Mutations in a minibinder against a DinB-like protein

The target is a DinB-like domain-containing protein from Balneolaceae.

Target sequence: MELLQQFEENTGQLADLIGSFSEGDFFIKPSEEEWSAAEVLEHLYRSEFGVARLFLGESTRIERRPDTLVQKMEDSLLNFSKKTKAPEVIQPTKNQQNKNELLTSFKSNREKIAQAYSENEPTELCLMYKHPVYGSLTRFEWLSFCILHTKRHIHQLKEIRRKIS

Starting binder sequence: QNFFFEEYGEDSDKLFQLFLLADFYSEYGDIEMLREYLEEQDTETLEFWLDYLTRYDFMEISDEERQEIIEVIEEVLEERR

Backbone model:
């Protein structure tokens, strides 16, 4: 399956899952130490809002395979055996915490990412900045990161829904 | 239009990088990886991150981890003086 198609399906899966939460349930934390669905979606938005601009920035050809780091990202992001992050309460912006508004912002940003990806060479290394753990990534690897990071949080959202239903 | 770009303009790219750092430091980072990454950033970026980290809590990291990042940024900036 082509990576851009996977990205679009990944977006749809997340949107459907978020849509399954009622407005009230969207803001329920399962415990003081766990995020609500709202906090997960806000986190996902924060993790992606700069990716389209990154794809439109400077890039360069590389000698390595353009997907070399995907397996490393998959191994780490889809490891659900331990969750060690301490949850912190984020103060949502009033405009960002409405379910429909936040989901629209996320999806609109995903549309910009997809467009920037499709218009630029996926095998080139993005130069504007590095991922803090994985280092310099190609556009293919950054898009893979978005897909895998969202898969991790889709798992989390299913856990949240189960716990609060 | 990107909400963070409306709020921060081009500094939103620095904020994006900070959110990624916070997300991954808590899970994968150790102090040596953090220092190496921070040493690669220009001074303007480090000053922006220091200011933001001292004013805001983060959903991705504990207060202890936030303070660790602050301290390493301060050390890197001091070495550049």
């Amino acid at each position: 399956m082509e990576l851009l198609q996977q990205f679009e399906e990944n977006t749809g899966q997340l949107a459907d899952l978020i849509g399954s939460f009622s407005e009230g349930d969207f803001f329920i934390k399962p415990s003081e130490e766990e995020w609500s669905a709202a906090e997960v979606l806000e986190h996902l938005y924060r993790s992606e809002f700069g990716v389209a601009r990154l794809f439109l920035g400077e890039s360069t050809r590389i000698e390595r395979r353009p997907d070399t780091l995907v397996q490393k990202m998959e191994d780490s992001l889809l490891n659900f055996s331990k969750k060690t992050k301490a949850p912190e309460v984020i103060q949502p912006t009033k405009n960002q915490q409405n379910k429909n508004e936040l989901l629209t912002s996320f999806k609109s940003n995903r549309e910009k990412i997809a467009q920037a990806y499709s218009e630029n060479e996926p095998t080139e290394l993005c130069l504007m900045y590095k991922h803090p753990v994985y280092g310099s990534l190609t556009r293919f690897e950054w898009l893979s990161f978005c897909i895998l990071h969202t898969k991790r949080h889709i798992h989390q959202l299913k856990e949240i829904r189960r716990k609060i239903s | 239009q990107n909400f963070f770009f409306e709020e921060y303009g081009e500094d939103s790219d620095k904020l994006f990088q900070l959110f990624l750092l916070a997300d991954f430091y808590s899970e994968y980072g150790d102090i040596e990886m953090l220092r190496e990454y921070l040493e690669e950033q220009d001074t303007e970026t480090l000053e922006f991150w220091l200011d933001y980290l001292t004013r805001y809590d983060f959903m991705e990291i504990s207060d202890e981890e936030r303070q660790e990042i602050i301290e390493v940024i301060e050390e890197v900036l001091e070495e550049r003086r």

All structures and effects on binding are computed, and none has been tested by experiment.

Round 1 puts glutamine in place of binder Phe16, which packs against target Ser47 through Val51 and Tyr129, and tryptophan in place of Glu40, which forms a salt bridge with target Lys130. According to the prediction, the pair makes the binder worse at holding the target. Gln16 trades most of the packing for hydrogen bonds, and Trp40 rests on target Tyr129 and Lys130 without the charge pairing. Either exchange could be responsible.

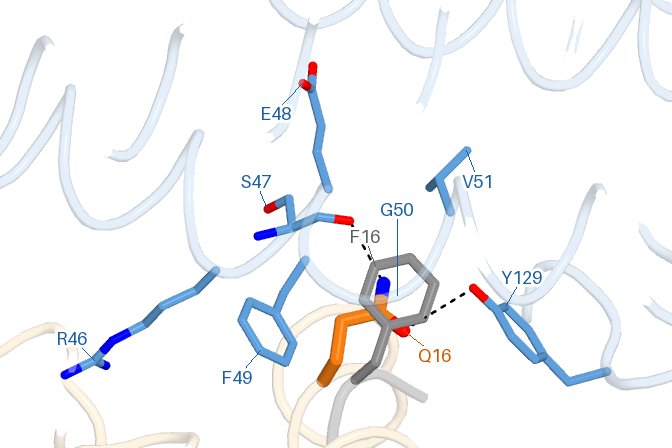
Glutamine in place of binder Phe16 near target Phe49 and Tyr129, with the old side chain gray, the new one orange and target residues blue. The close-ups each come from a single predicted structure, whose polar contacts are dashed; the text counts only contacts that most of the models share.

Round 2 tries leucine in place of the same Phe16 and threonine in place of Ser26, which grazes target Lys85. Predicted binding falls sharply against the best design so far. Leu16 reaches only target Phe49, Thr26 stays peripheral and the binder shifts. Hydrophobicity alone may not replace the broad ring.

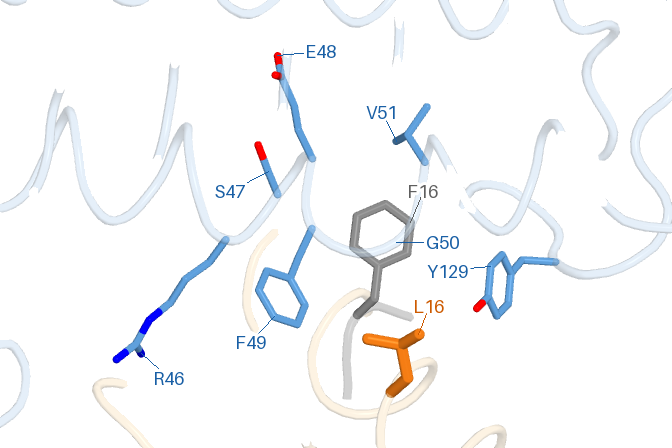
Leucine in place of binder Phe16, near target Phe49 and Tyr129.

Round 3 places glutamate in place of Tyr28, which hydrogen-bonds to target Ser76 and packs on Val133, and valine in place of Tyr37, which lies against target Pro132. The modeled outcome is a large loss of target engagement. Both replacements scarcely reach the target, suggesting that at least one tyrosine supplies important packing.

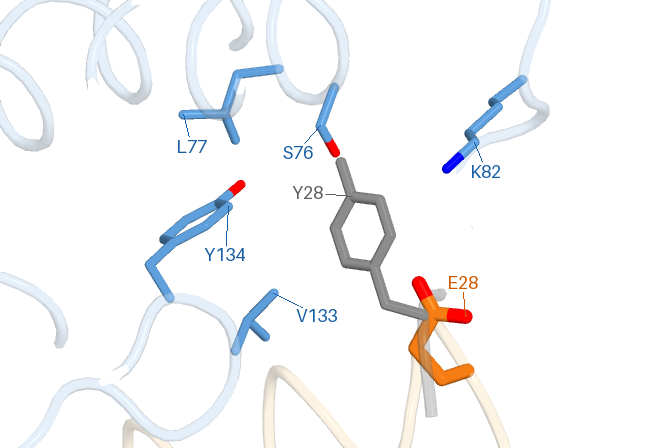
Glutamate in place of binder Tyr28, near target Ser76, Lys82 and Val133.

Round 4 uses glycine in place of Ser62, which brushes target Glu88, and alanine in place of Asp63, which has no stable contact. In silico, these mutations should leave affinity about the same. Neither new residue engages the target, consistent with peripheral positions.

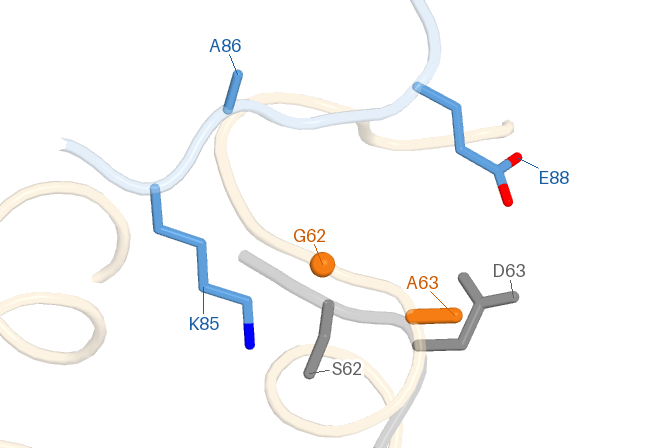
Glycine and alanine in place of binder Ser62 and Asp63, with target Lys85 and Glu88.

Round 5 introduces leucine in place of Phe4, which packs on target Tyr45, Arg46 and Phe49, and glutamate in place of Phe24, which contacts target Leu77, His131, Val133, Tyr134 and Phe145. This binder is predicted to bind about as avidly as the best design so far. The pose shifts and Leu4 loses contact, but Glu24 hydrogen-bonds to target His131 and binder Phe5 picks up target Tyr45. Gains may offset losses.

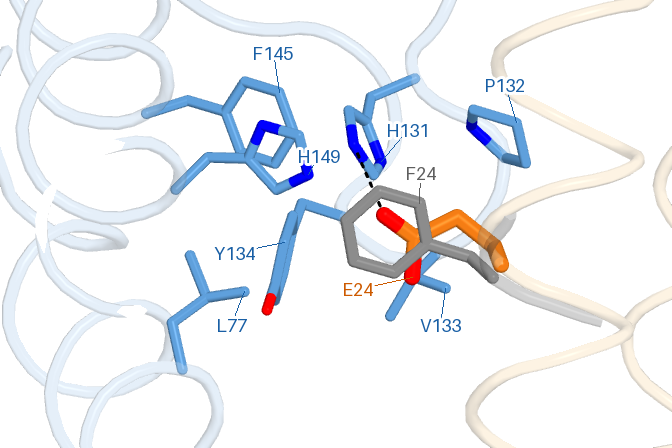
Glutamate in place of binder Phe24, near target His131, Pro132 and Val133.

Round 6 has alanine in place of Ser12, which skims target Phe49, and proline in place of Phe16, with its broad contact around that residue. The prediction makes this binder far worse at holding the target. Ala12 has no steady contact, Pro16 retains only target Phe49 and Gly50, and the pose moves. Proline probably both sacrifices packing and strains the binder's second helix.

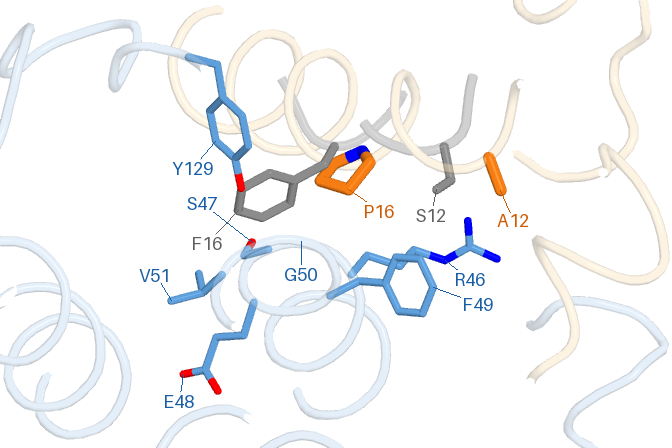
Proline and alanine in place of binder Phe16 and Ser12, near target Phe49 and Gly50.

Round 7 sets glycine in place of Gln1, barely in reach of target Lys112, and alanine in place of Leu34, which makes no lasting target contact. Computed binding goes down. The Gly1 backbone hydrogen-bonds to target Gln97, while binder Leu20 and Phe24 lose some packing. The mutated residues' contacts do not explain the decline, though Leu34 might support the binder's fold.

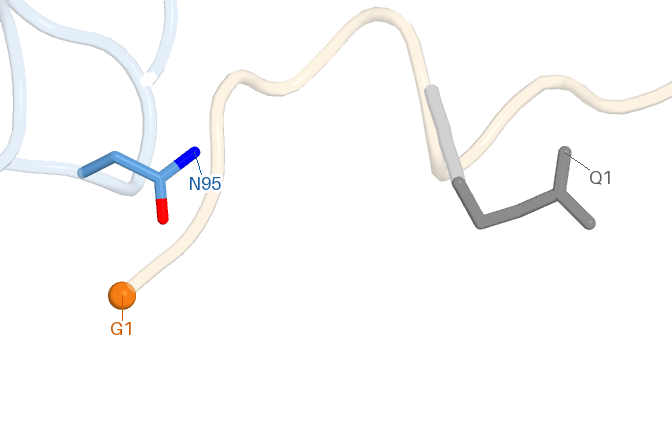
Glycine in place of binder Gln1 near target Asn95, with the old binder laid onto the new pose.

Round 8 pairs alanine in place of Ser12, at the edge of target Phe49, with methionine in place of Phe24, which lies among target Leu77, His131, Val133, Tyr134 and Phe145. The predicted result is improved engagement, and both mutations are carried forward. Ala12 still only skims the target. Met24 packs on target His131, Pro132 and Val133, and binder Met33 and Tyr37 gain contacts on the same loop. A flexible side chain may let the binder settle there, although neither mutation is tested alone.

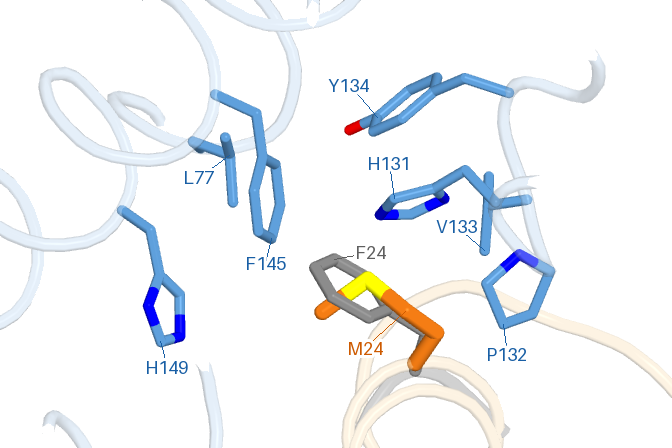
Methionine in place of binder Phe24, near target His131, Pro132 and Val133.

Round 9 puts methionine in place of Leu21, which touches target Pro132, and leucine in place of Glu60, which hydrogen-bonds to target His43 and pairs with Arg46. In silico, the combination should lower affinity. Met21 keeps its contact, while Leu60 packs on target Trp35, Glu42 and His43. That packing may not repay the lost polar bonds.

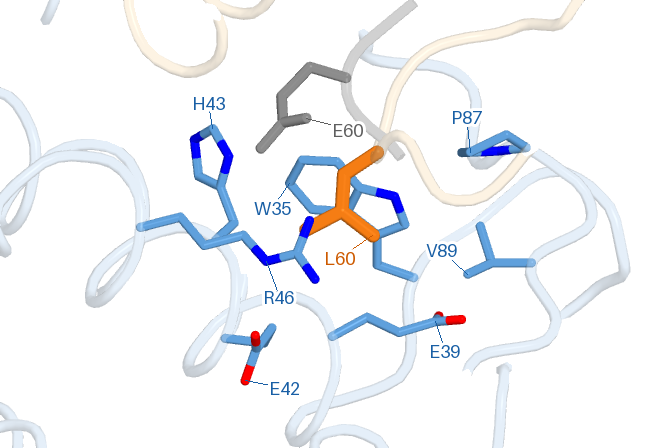
Leucine in place of binder Glu60, near target Trp35, His43 and Arg46.

Round 10 tests glutamine in place of Glu27, salt-bridged to target Arg152, and lysine in place of Ile31, which has no steady contact. The binder is expected to bind more avidly, and it becomes the best design so far. Gln27 hydrogen-bonds through its backbone to target Lys82 and bonds to the backbone of Lys85, while binder Ser26 also gains a bond to Lys85. These bonds plausibly outweigh the salt bridge, though Lys31 could contribute without touching the target.

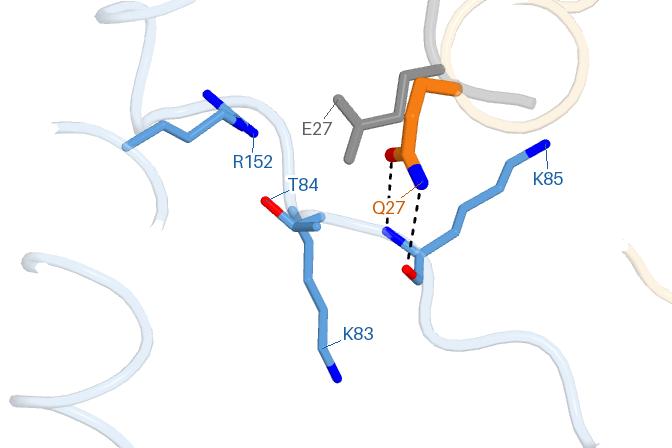
Glutamine in place of binder Glu27, near target Lys85 and Arg152.

Round 11 takes serine in place of Gln1, now without a stable contact, and tyrosine in place of Phe5, which packs on target Phe49 and Arg53. According to the prediction, the binder holds the target about as well as before. Ser1 stays free and Tyr5 keeps the same partners, so the added hydroxyl appears to matter little.

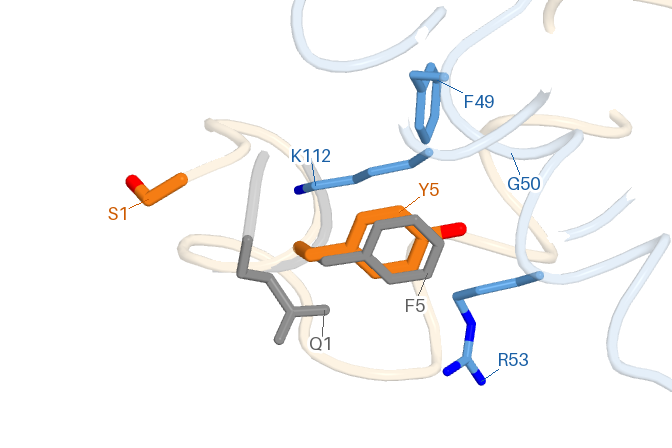
Tyrosine and serine in place of binder Phe5 and Gln1, with target Phe49, Arg53 and Lys112.

Round 12 combines proline in place of Phe3, which grazes target Tyr45, with methionine in place of Phe4, which covers target Tyr45, Arg46 and Phe49. Predicted binding drops below the best design so far. Pro3 remains marginal and Met4 keeps only target Phe49, making lost aromatic packing at position 4 the likelier cause.

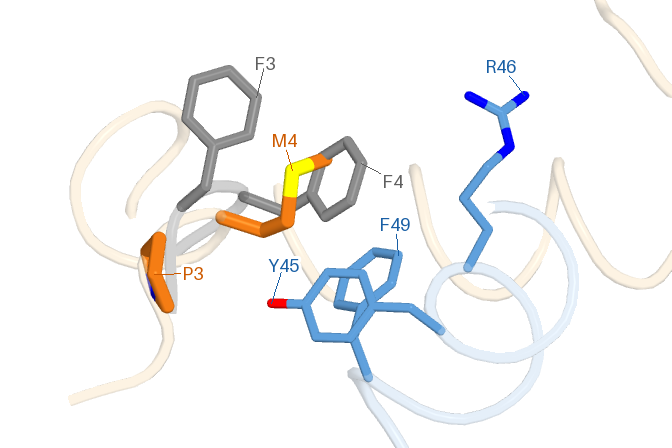
Methionine and proline in place of binder Phe4 and Phe3, near target Tyr45, Arg46 and Phe49.

Round 13 tries tyrosine in place of Gln27, bonded to target Lys82 and Lys85, and valine in place of Ile61, which brushes target Pro87. The computed outcome is essentially unchanged engagement. Tyr27 keeps the Lys82 bond and exchanges Lys85 for hydrogen bonds to target Arg152 and the Ser76 backbone, apparently an even trade. Val61 remains peripheral.

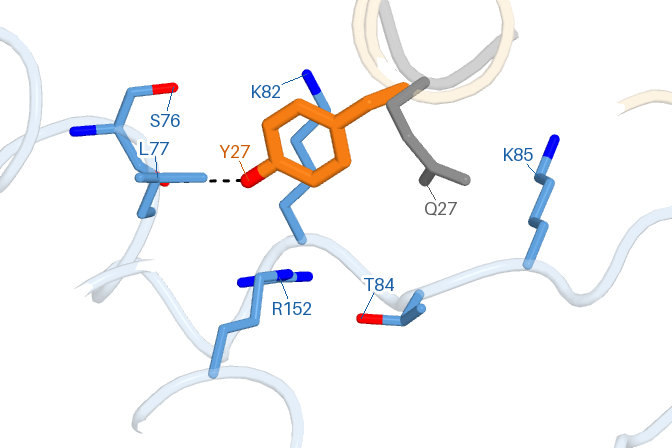
Tyrosine in place of binder Gln27, near target Ser76, Lys82, Lys85 and Arg152.

Round 14 places valine in place of Leu21, on target Pro132, and leucine in place of Glu60, salt-bridged to target Arg46. In silico, affinity should fall. Val21 retains its contact, and Leu60 packs around target His43 without pairing with Arg46. The echo of round 9 points to the lost carboxylate, but both rounds also alter Leu21.

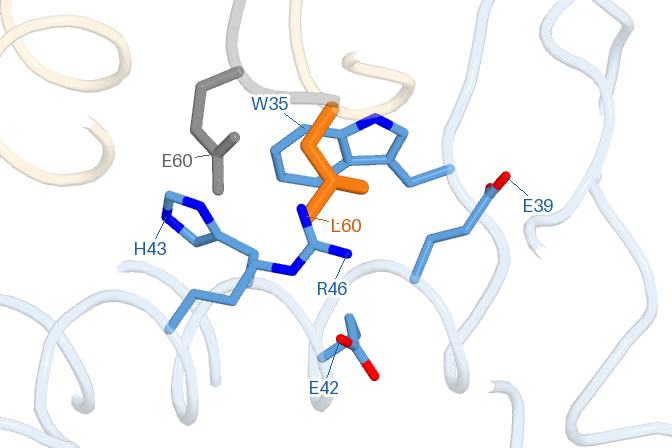
Leucine in place of binder Glu60, beside target Trp35, Glu42, His43 and Arg46.

Round 15 uses proline in place of Phe3, at the fringe of target Tyr45, and aspartate in place of Glu40, paired with target Lys130. This binder is predicted to bind about as avidly as the best design so far. Both contacts persist, and the apparent tolerance of Pro3 further implicates Met4 in round 12.

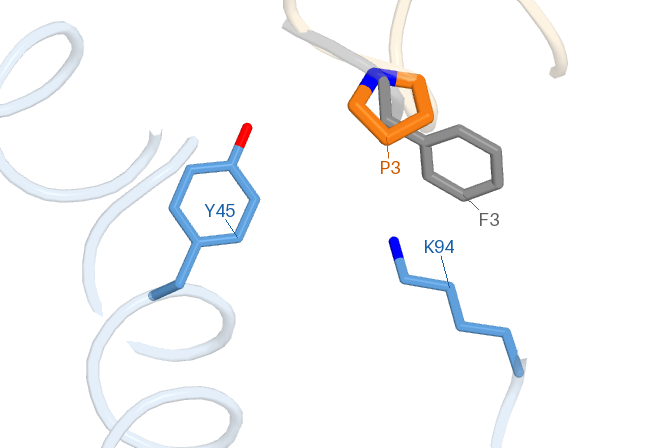
Proline in place of binder Phe3, near target Tyr45 and Lys94.

Round 16 joins serine in place of the unengaged Gln1 with aspartate in place of Glu40, the partner of target Lys130. The prediction leaves the binder no better or worse at holding the target. Ser1 makes no steady contact and Asp40 preserves the salt bridge, so either acid seems adequate.

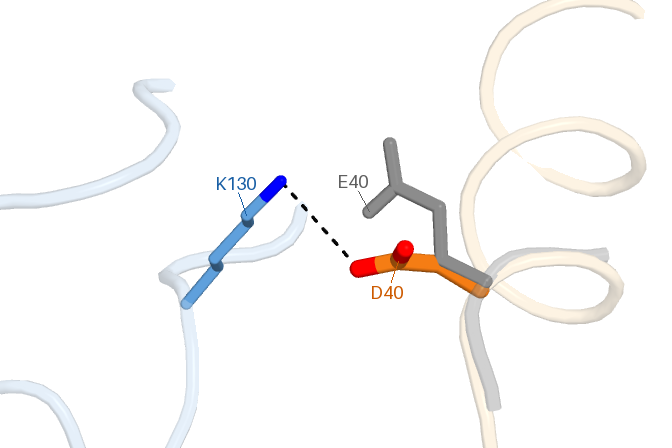
Aspartate in place of binder Glu40, beside target Lys130.

Round 17 introduces leucine in place of Asn2, which packs on target Phe49, and tyrosine in place of Met33, which packs on target Pro132 and Val133. Modeled binding falls steeply. Leu2 only grazes target Tyr45, Tyr33 disengages, and binder Phe4 loses its packing. Disruption of two separate patches may explain the size of the drop.

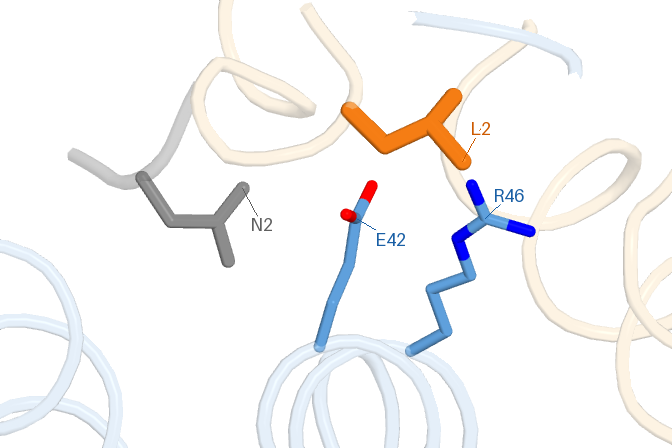
Leucine in place of binder Asn2 near target Glu42 and Arg46, with the old binder laid onto the new pose.

Round 18 has alanine in place of Phe4, which lies on target Tyr45, Arg46 and Phe49, and methionine in place of Leu20, which contacts target His131, Pro132, Trp142 and Phe145. The predicted effect on engagement is a large loss. Ala4 makes no stable contact, and Met20 gains target Tyr129 but gives up His131 and Phe145. Poorer packing at either site could be responsible.

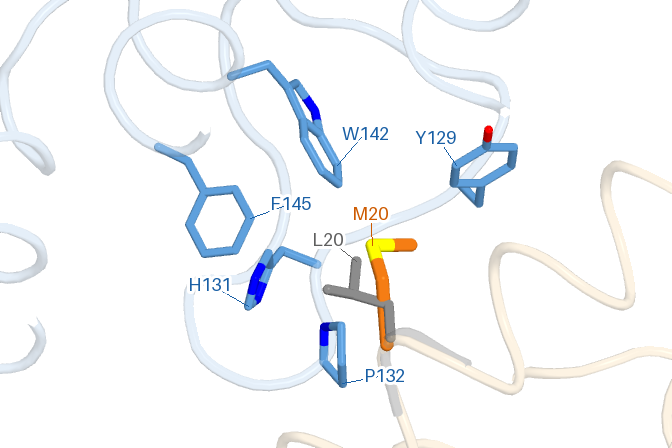
Methionine in place of binder Leu20, near target Tyr129, Pro132, Trp142 and Phe145.

The best design overall comes from round 10 and carries Ala12, Met24, Gln27 and Lys31. It is predicted to bind better than the starting binder, with a confidently modeled interface.

Final binder sequence: QNFFFEEYGEDADKLFQLFLLADMYSQYGDKEMLREYLEEQDTETLEFWLDYLTRYDFMEISDEERQEIIEVIEEVLEERR

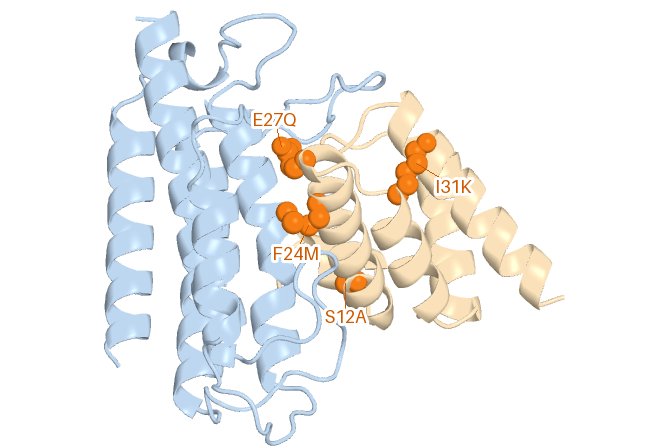
The final complex, with the target pale blue, the binder pale orange and side chains that differ from the start as orange spheres.

Because every round pairs two mutations, preferences at single positions are inferences. The predictions favor aromatic packing around target Phe49, above all from binder Phe16, supported by Phe4 and a ring at position 5. Around target His131 to Val133, they favor keeping binder Leu20, Tyr28, Met33 and Tyr37, with flexible methionine at position 24. Position 27 suits a neutral hydrogen-bonding residue such as glutamine or tyrosine, and acids at positions 40 and 60 complement target Lys130 and Arg46. Binder positions 1, 3 and 61 to 63 appear more tolerant. The predictions argue against replacing Phe16 with a smaller or helix-breaking residue, cutting Phe4 to alanine, removing Tyr28 and Tyr37 together, or trading the charge of Glu60 for hydrophobic contact.